# Designing an antibody Fv against DsbH

The target is the disulfide bond reductase DsbH from Chlamydia pneumoniae.

Target sequence: ARRRASGENLQQTRPIAAANLQWESYAEALEHSKQDHKPICLFFTGSDWCMWCIKMQDQILQSSEFKHFAGVHLHMVEVDFPQKNHQPEEQRQKNQELKAQYKVTGFPELVFIDAEGKQLARMGFEPGGGAAYVSKVKSALKLR

Starting Fv, numbered sequentially along each chain: VH: QVQLQESGPGLVKPSQTLSLTCSFSGFSDSSNVSFAGWIRQPSGKGLEWLAYISSRGITFYNPSLKSRLTISKDTSKNQVSLKITSVTAADTAVYFCAREESDALEYWGQGTLVTVSS VL: DIQMTQSTSSLSASVGDRVTITCRASQRIGNYLAWYQQKPGKAVKLLIYYASNLQSGVPSRFSGSGSGTDYTLTISSLQQEDFATYFCQQEFSLPYTFGQGTKLEIK

The predicted pose of the binder on its target:
């Protein structure tokens, strides 16, 4: 997963793009969540075979609205299950453990957890774009 | 103003390779496309999904035809192409290209008839 | 393969009628279902996506409903231009299969 630095200038122009999502390892996300109390968002996905996962990433996660929201409120973790691209065995095993732990049976799925690993909410694909999706996530996490 | 145009051979002999091209015009730039692909309809029958290709070049094939299908795109020409090898009379159909920008196949071409005959 | 069954292949109706077309999936498809309209000589038109969302530019007399395995397209007051063939399609799992179609004809 690609990673981008956090802490970008708040005056960053919006017409071009919000700052890209920062993808953290599960271990990093847990550590950071203990420090700042932001929820962890586990994105269960099949990056090279799951059509709705590709739609989710392109239409929702890559939207300016979601990038903005995630940069402020979330630690993002990609839990990928590729079928075509190579994945290190350690990562594959860890991802299988997470899928079992949270009983994920279909992709795409966002599972929101706290620093102790307790599930706070979950959401699959929703039509309507990034702004509508963020509103639903805020409601599910009881933000605002 | 948004247009999809299929181009194909019309008539193909059995065992040959069928090649189709879809040209796109009138679309806004950039990342709005999710998938483009091909659907066919044999005379008097329903629609059969064949293949999609994503904006990132990830391909999806109907498993019953997968060994015979190749979908590709040429971004510089705004084109998506399909090849079907070893055709038979069962491949006679109207072939549609279609494009998904957000939630489903919002745009379809008018279709091009391909007949496989000796 | 997920089979999409439209139990009625042909349906006769009059202008002004309320028309219901059904589509049944052989397994649950998570509302990943779209409805399309096909007329001879014209490009296929998307009507409904994600089971119940009306596509932009489609008249409000069209609506979609259902969940799980059973889905319905409804035309609340049939118009002359609505005589066409209607297809459902699932996009839950490969292959992304279509129903066999329902031809709506003038009574």
């Amino acid at each position: 997963a690609r990673r981008r630095a956090s802490g970008e200038n708040l005056q960053q122009t919006r017409p071009i793009a919000a700052a890209n999502l920062q993808w953290e390892s599960y271990a990093e996300a847990l550590e950071h969540s203990k420090q700042d109390h932001k929820p962890i968002c586990l994105f269960f996905t099949g990056s090279d075979w799951c059509m709705w996962c590709i739609k989710m990433q392109d239409q929702i996660l890559q939207s300016s609205e979601f990038k903005h929201f995630a940069g402020v409120h979330l630690h993002m973790v990609e839990v990928d299950f590729p079928q075509k691209n190579h994945q290190p065995e350690e990562q594959r095993q860890k991802n299988q453990e997470l899928k079992a732990q949270y009983k994920v049976t279909g992709f795409p799925e966002l599972v929101f957890i706290d620093a102790e690993g307790k599930q706070l909410a979950r959401m699959g694909f929703e039509p309507g774009g990034g702004a509508a999706y963020v509103s639903k996530v805020k409601s599910a996490l009881k933000l605002r | 103003q948004v247009q999809l145009q299929e181009s194909g051979p019309g008539l193909v002999k059995p065992s040959q390779t069928l090649s189709l091209t879809c040209s796109f015009s009138g679309f806004s730039d950039s990342s709005n496309v999710s998938f483009a692909g091909w659907i066919r309809q044999p005379s008097g029958k329903g629609l059969e999904w064949l293949a999609y290709i994503s904006s990132r070049g990830i391909t999806f094939y109907n498993p019953s035809l997968k060994s015979r299908l190749t979908i590709s795109k040429d971004t510089s020409k705004n084109q998506v192409s399909l090849k079907i090898t070893s055709v038979t009379a069962a491949d006679t159909a109207v072939y549609f290209c279609a494009r998904e920008e957000s939630d489903a196949l919002e745009y379809w071409g008018q279709g091009t008839l391909v007949t496989v005959s000796s | 393969d997920i089979q999409m069954t439209q139990s009625t292949s042909s349906l006769s109706a009059s202008v002004g009628d309320r028309v219901t077309i059904t589509c049944r999936a052989s397994q649950r498809i998570g509302n990943y279902l779209a409805w399309y309209q096909q007329k001879p000589g014209k490009a296929v038109k998307l009507l409904i996506y994600y089971a119940s969302n009306l596509q932009s530019g489609v008249p409000s007399r069209f609506s979609g409903s259902g969940s799980g395995t059973d889905y319905t397209l409804t035309i609340s007051s049939l118009q002359q231009e609505d005589f066409a063939t209607y297809f459902c399609q699932q996009e839950f799992s490969l292959p992304y299969t279509f129903g066999q179609g329902t031809k709506l004809e003038i009574k």

All structures and binding effects here are computed predictions, not laboratory measurements.

## CDR-L3 and the target helix

The first design combines VH S31L with VL E91N. VH S31 makes no lasting contact with DsbH, whereas VL E91 lies against target M51 and W52, with a backbone hydrogen bond to W52 and a salt bridge to K55. The calculation is indifferent to the pair, so the starting Fv remains the reference, the best design so far. The leucine stays off the target and the asparagine only grazes W52. New contacts elsewhere, including VH R56 with target Q57, may offset the loss.

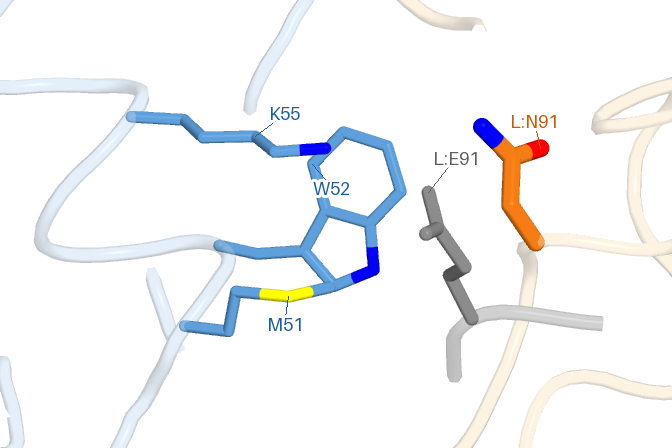
VL E91N beside target M51, W52 and K55, with the old side chain gray, the new one orange and target residues blue. These views use one predicted model apiece and draw its polar contacts as dashes; only those that persist from model to model count as bonds in the text.

## The VH loops around target Q59

Next come VH E101Q and S102H. The glutamate just brushes target Q59, and the serine hydrogen-bonds to it through the backbone. Predicted binding is about the same, and the reference stands. The glutamine has no stable contact and the histidine loses the hydrogen bond, suggesting that this bond is dispensable or easily compensated.

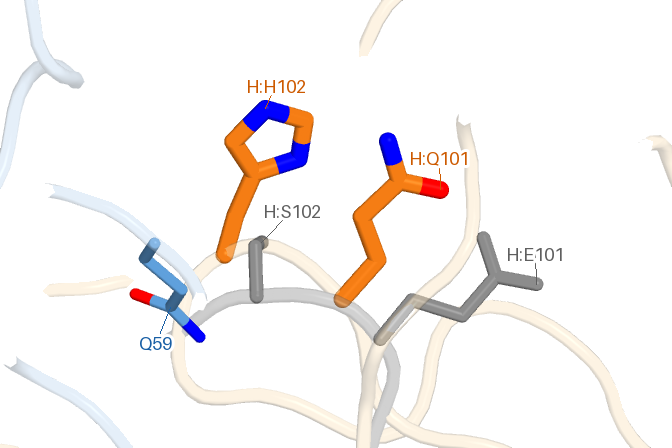
VH E101Q and S102H near target Q59.

VH T59Q and S102N alter residues whose backbones bond to target K84 and Q59, respectively. This design is computed to be neutral and is not kept. The asparagine preserves its bond, plausibly because a backbone interaction need not depend on serine. The Fv shifts, losing the K84 bond and the VL E91 salt bridge, while VH D103 reaches target P127 and G128 in what may be an even trade.

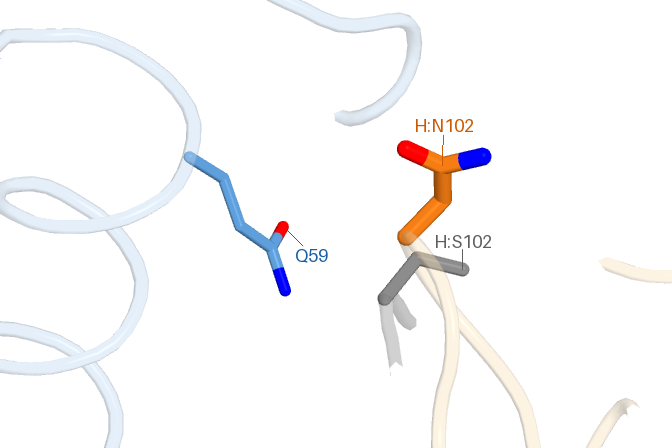
VH S102N next to target Q59.

## VL contacts with target W52 and K55

VH A104G removes a methyl group with no regular target contact, and VL Y32F removes the hydroxyl from a ring resting on target W52. The calculation favors the pair, which becomes the new reference. Phenylalanine still rests on W52 and glycine stays clear of the target, so the contacts do not explain the gain. A less polar ring or a more flexible CDR-H3 could each contribute.

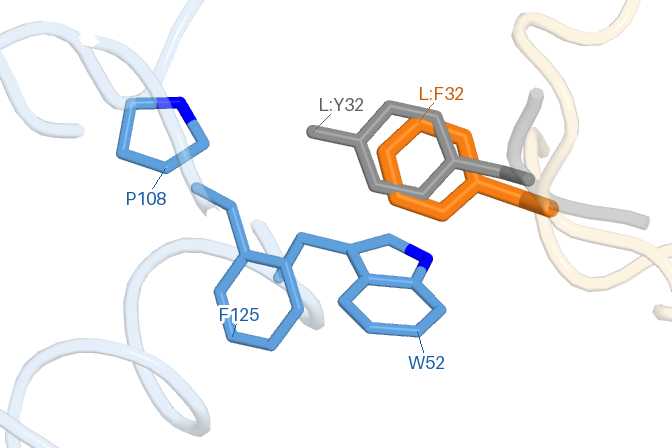
VL Y32F among target W52, P108 and F125.

VL E91N is now tried alone. In this reference the glutamate touches target M51, makes its backbone bond to W52 and pairs with K55. The change is expected to hurt and is dropped. Asparagine keeps only a glancing contact with W52, and the Fv moves, separating VH I58 from target D48 and VH F60 from target I54. Losing the charge opposite K55 is a likely cause, although the first design absorbs the same change, so its cost appears to depend on context.

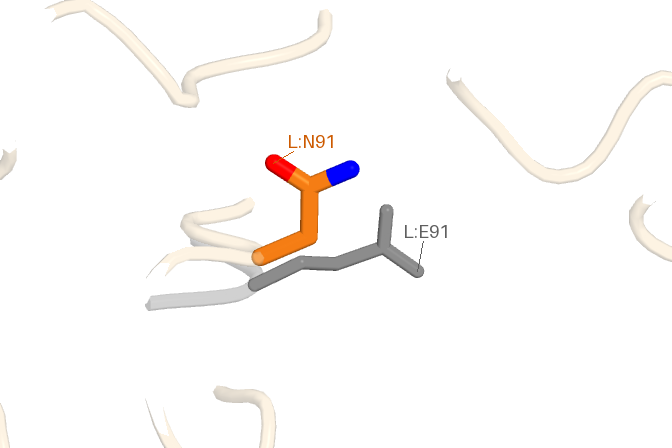
VL E91N, with the old binder laid onto the new pose and no target residue near enough to draw.

VL E91D shortens the same glutamate, the partner of target M51, W52 and K55, while keeping its charge. It is computed to be unfavorable, and glutamate stays. Aspartate only skims W52 and K55 and forms no salt bridge, and VL Y96 comes off target M51. Reach evidently matters here, since charge alone does not rescue the position.

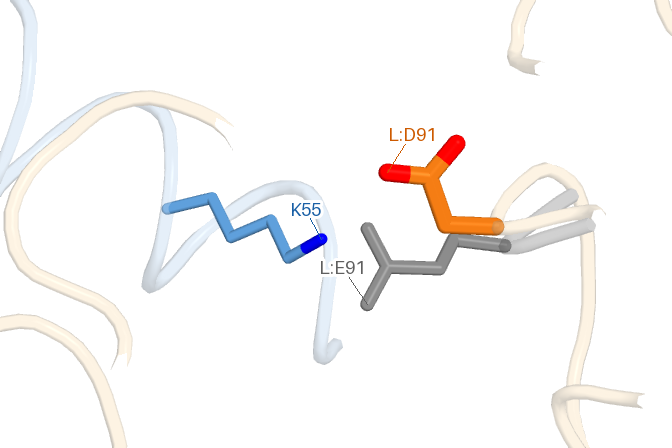
VL E91D near target K55, with the old binder superimposed on the new pose.

## The CDR-H1 rim, CDR-H3 and the VL aromatics

VH D29K and D103N remove negative charges: the first aspartate has no persistent partner, and the second lightly touches target Q59 and G128. No real difference is predicted, and neither change is adopted. The lysine finds no partner and the asparagine still brushes Q59, so these charges seem to contribute little in this pose.

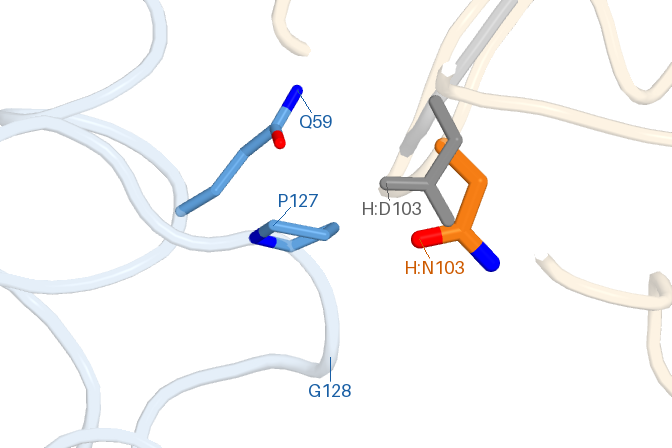
VH D103N with target Q59, P127 and G128.

VH S31L, at a serine that sits off the target, returns alongside VL Y96M, which replaces a ring lying against target M51. The calculation neither favors nor disfavors this design, leaving the reference in place. The leucine again makes no lasting contact, and methionine takes over the packing against M51. That contact apparently does not require an aromatic ring.

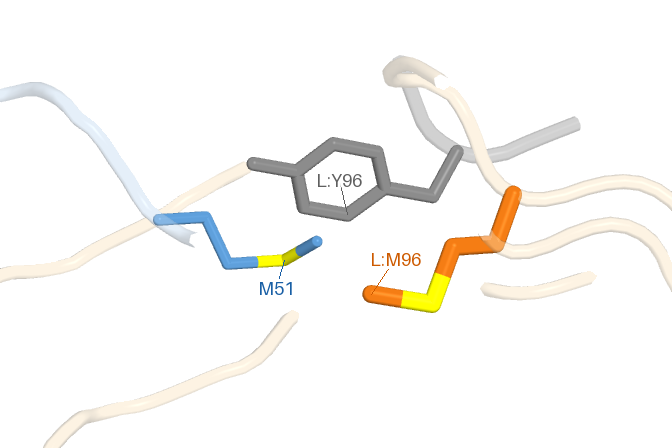
VL Y96M against target M51.

The next design pairs VH D29Y, where the aspartate has no regular contact, with VL F32I, where the ring leans on target W52. It comes out level with the reference in the calculation and is set aside. The tyrosine remains unengaged, while isoleucine meets W52 and VL Y50 joins it there. A branched hydrophobic side chain seems able to stand in for the ring.

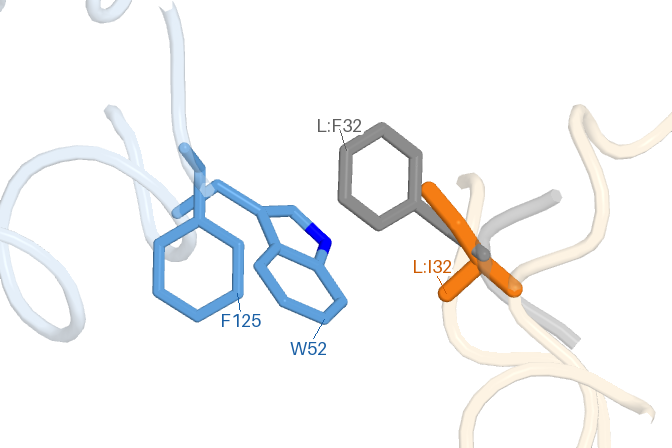
VL F32I beside target W52 and F125.

## VH contacts with target K55 and Q59

VH S34T adds a methyl group to a serine that hydrogen-bonds to target Q59. The change is expected to help slightly and enters the reference. Threonine retains the bond and also fits against target K55 and Q59, while VH E100 gains its own bond to Q59. The small benefit probably comes from adding packing without giving up the hydroxyl.

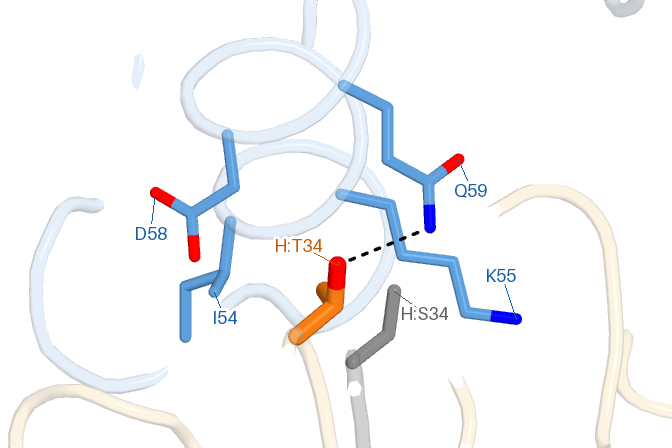
VH S34T among target I54, K55, D58 and Q59.

VH E100G deletes the side chain that pairs with target K55 and bonds to Q59, while VL F32Y restores the starting tyrosine against target W52. The calculation disfavors the combination, so the reference holds. Tyrosine still lies on W52, but glycine makes no stable contact and VL E91 also loses its salt bridge. Stripping K55 of its acidic partners is the likely cost, though the restored hydroxyl may share the blame.

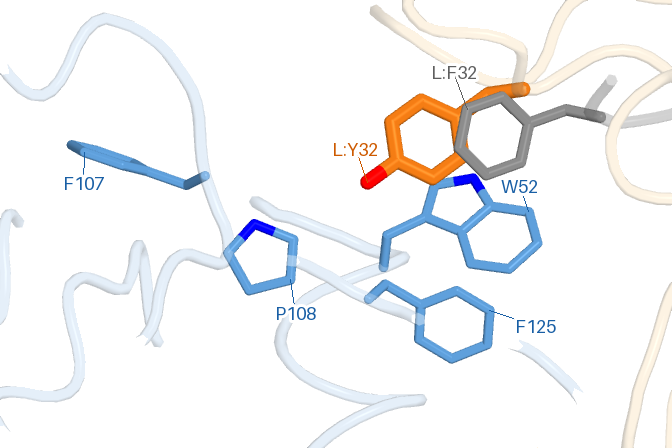
VL F32Y with target W52, F107, P108 and F125.

VH T34A comes with VL N53V. The threonine contacts target K55 and hydrogen-bonds to Q59, and the asparagine just reaches target P127. Together they are computed to be unfavorable, and both are discarded. Valine settles against P127, but alanine scarcely meets Q59, and VH I58 and F60 lose target I54. The losses along the helix plausibly outweigh the new proline contact.

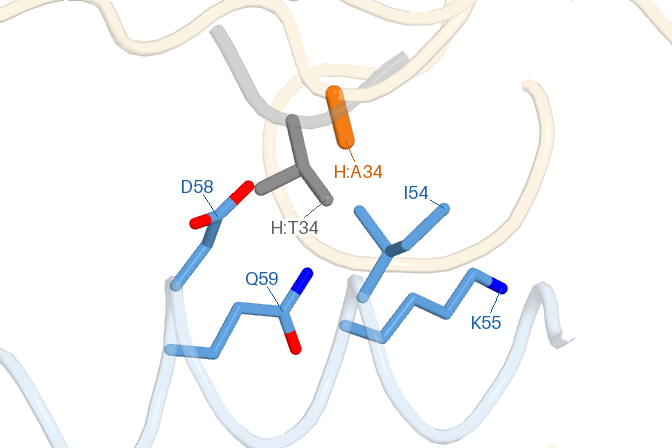
VH T34A facing target I54, K55, D58 and Q59.

## CDR-L2 and the target P127 loop

VL Y50E and N53M replace a ring that lies on target P127 and an asparagine that grazes it. This design is expected to hurt binding and is not carried forward. Glutamate maintains the P127 contact and bonds to the backbone of target G128, while methionine finds no partner. Meanwhile, VL E91 loses its bonds to target W52 and K55. That disruption, or exchanging an aromatic face for a charge beside proline, may account for the result.

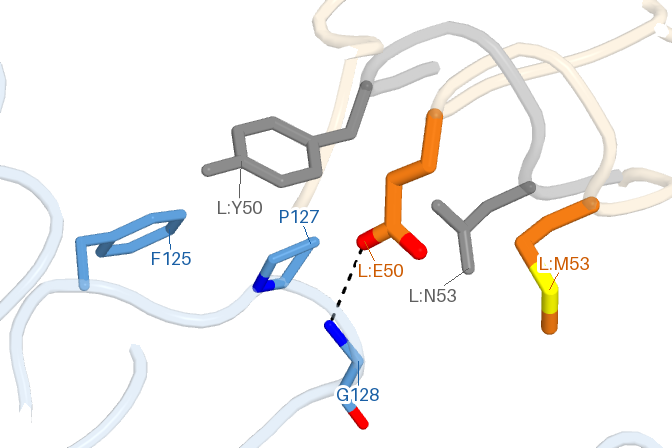
VL Y50E and N53M by target F125, P127 and G128.

## CDR-H2 and target M51 and I54

VH I58V trims a side chain nestled against target D48 and I54, and VL Y96L replaces the ring on target M51. The pair is favored by the calculation and becomes the reference. Valine preserves the isoleucine's contacts, leucine only brushes M51, and VH T34 now reaches target D58. Smaller side chains may let the Fv sit more closely on the helix, but neither change can be credited separately.

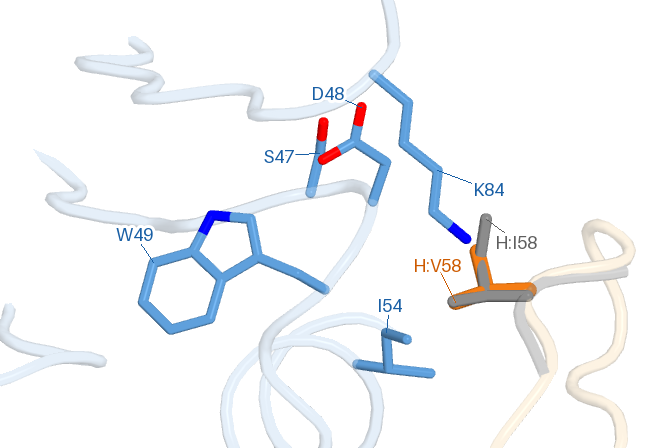
VH I58V among target S47, D48, W49, I54 and K84.

Phenylalanine next enters as VH Y52F and D103F. The tyrosine contacts target M51, and the aspartate bonds through its own backbone to target Q59 and also to the backbone of G128. The computed effect is unfavorable, so the reference is unchanged. VH F52 loses M51, and VH F103 trades hydrogen bonds for packing against target G128, G129 and the N-terminal A1, R4 and A5. Either loss could matter, and the added hydrophobic contact apparently fails to repay it.

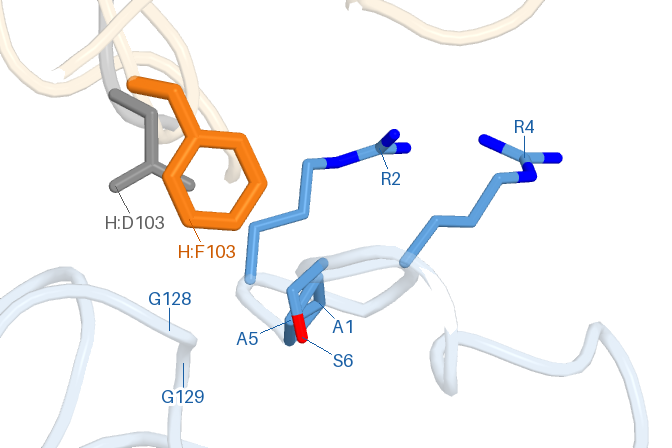
VH D103F near target A1, R4, A5, G128 and G129, with the old binder overlaid on the new pose.

VH V58R puts a long, charged side chain where valine fits against target D48 and I54. The calculation strongly disfavors it, and valine is retained. Arginine forms no salt bridge despite the nearby acids, making only fleeting contact with target S47, I54, Q57 and D58. The Fv shifts, and VH T34 loses its packing on target K55 and D58 and its bond to Q59. The site probably cannot accommodate that much bulk and charge.

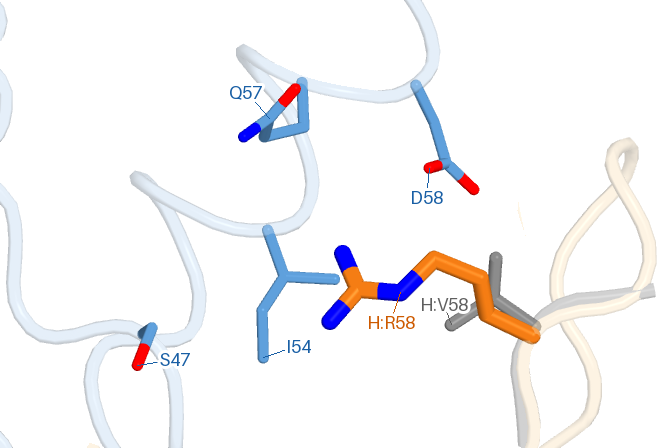
VH V58R near target S47, I54, Q57 and D58, with the old binder laid onto the new pose.

## The whole interface

The best design carries VH S34T, I58V and A104G with VL Y32F and Y96L. It is computed to be far more favorable than the starting Fv, although its interface is predicted with only moderate confidence.

Final Fv: VH: QVQLQESGPGLVKPSQTLSLTCSFSGFSDSSNVTFAGWIRQPSGKGLEWLAYISSRGVTFYNPSLKSRLTISKDTSKNQVSLKITSVTAADTAVYFCAREESDGLEYWGQGTLVTVSS VL: DIQMTQSTSSLSASVGDRVTITCRASQRIGNFLAWYQQKPGKAVKLLIYYASNLQSGVPSRFSGSGSGTDYTLTISSLQQEDFATYFCQQEFSLPLTFGQGTKLEIK

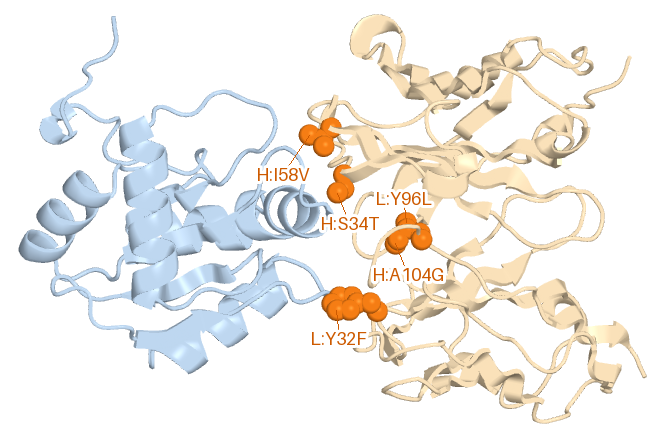
The final complex, with DsbH pale blue, the Fv pale orange and side chains that differ from the start as orange spheres.

The predictions favor a binder that covers target M51 and I54 with hydrophobic side chains and offers glutamates to K55. Aromatic VH F35, Y52 and F60 supply much of the cover, with a compact aliphatic residue at VH 58. VH E100 and VL E91 form the salt bridges, and threonine at VH 34 combines helix packing with a bond to target Q59. At the edges, VH S55 and R56 bond to target D58 and Q57, while VL F32 and Y50 meet target F125 and P127. VL 32 and 96 tolerate different hydrophobic side chains, and VH 29 and 31 appear to matter little.

The calculation argues most clearly against arginine at VH 58 and against shortening VL E91. On the less direct evidence of paired changes, it also disfavors cutting back VH T34 or E100, placing an acid at VL 50, and putting phenylalanines at VH 52 and 103.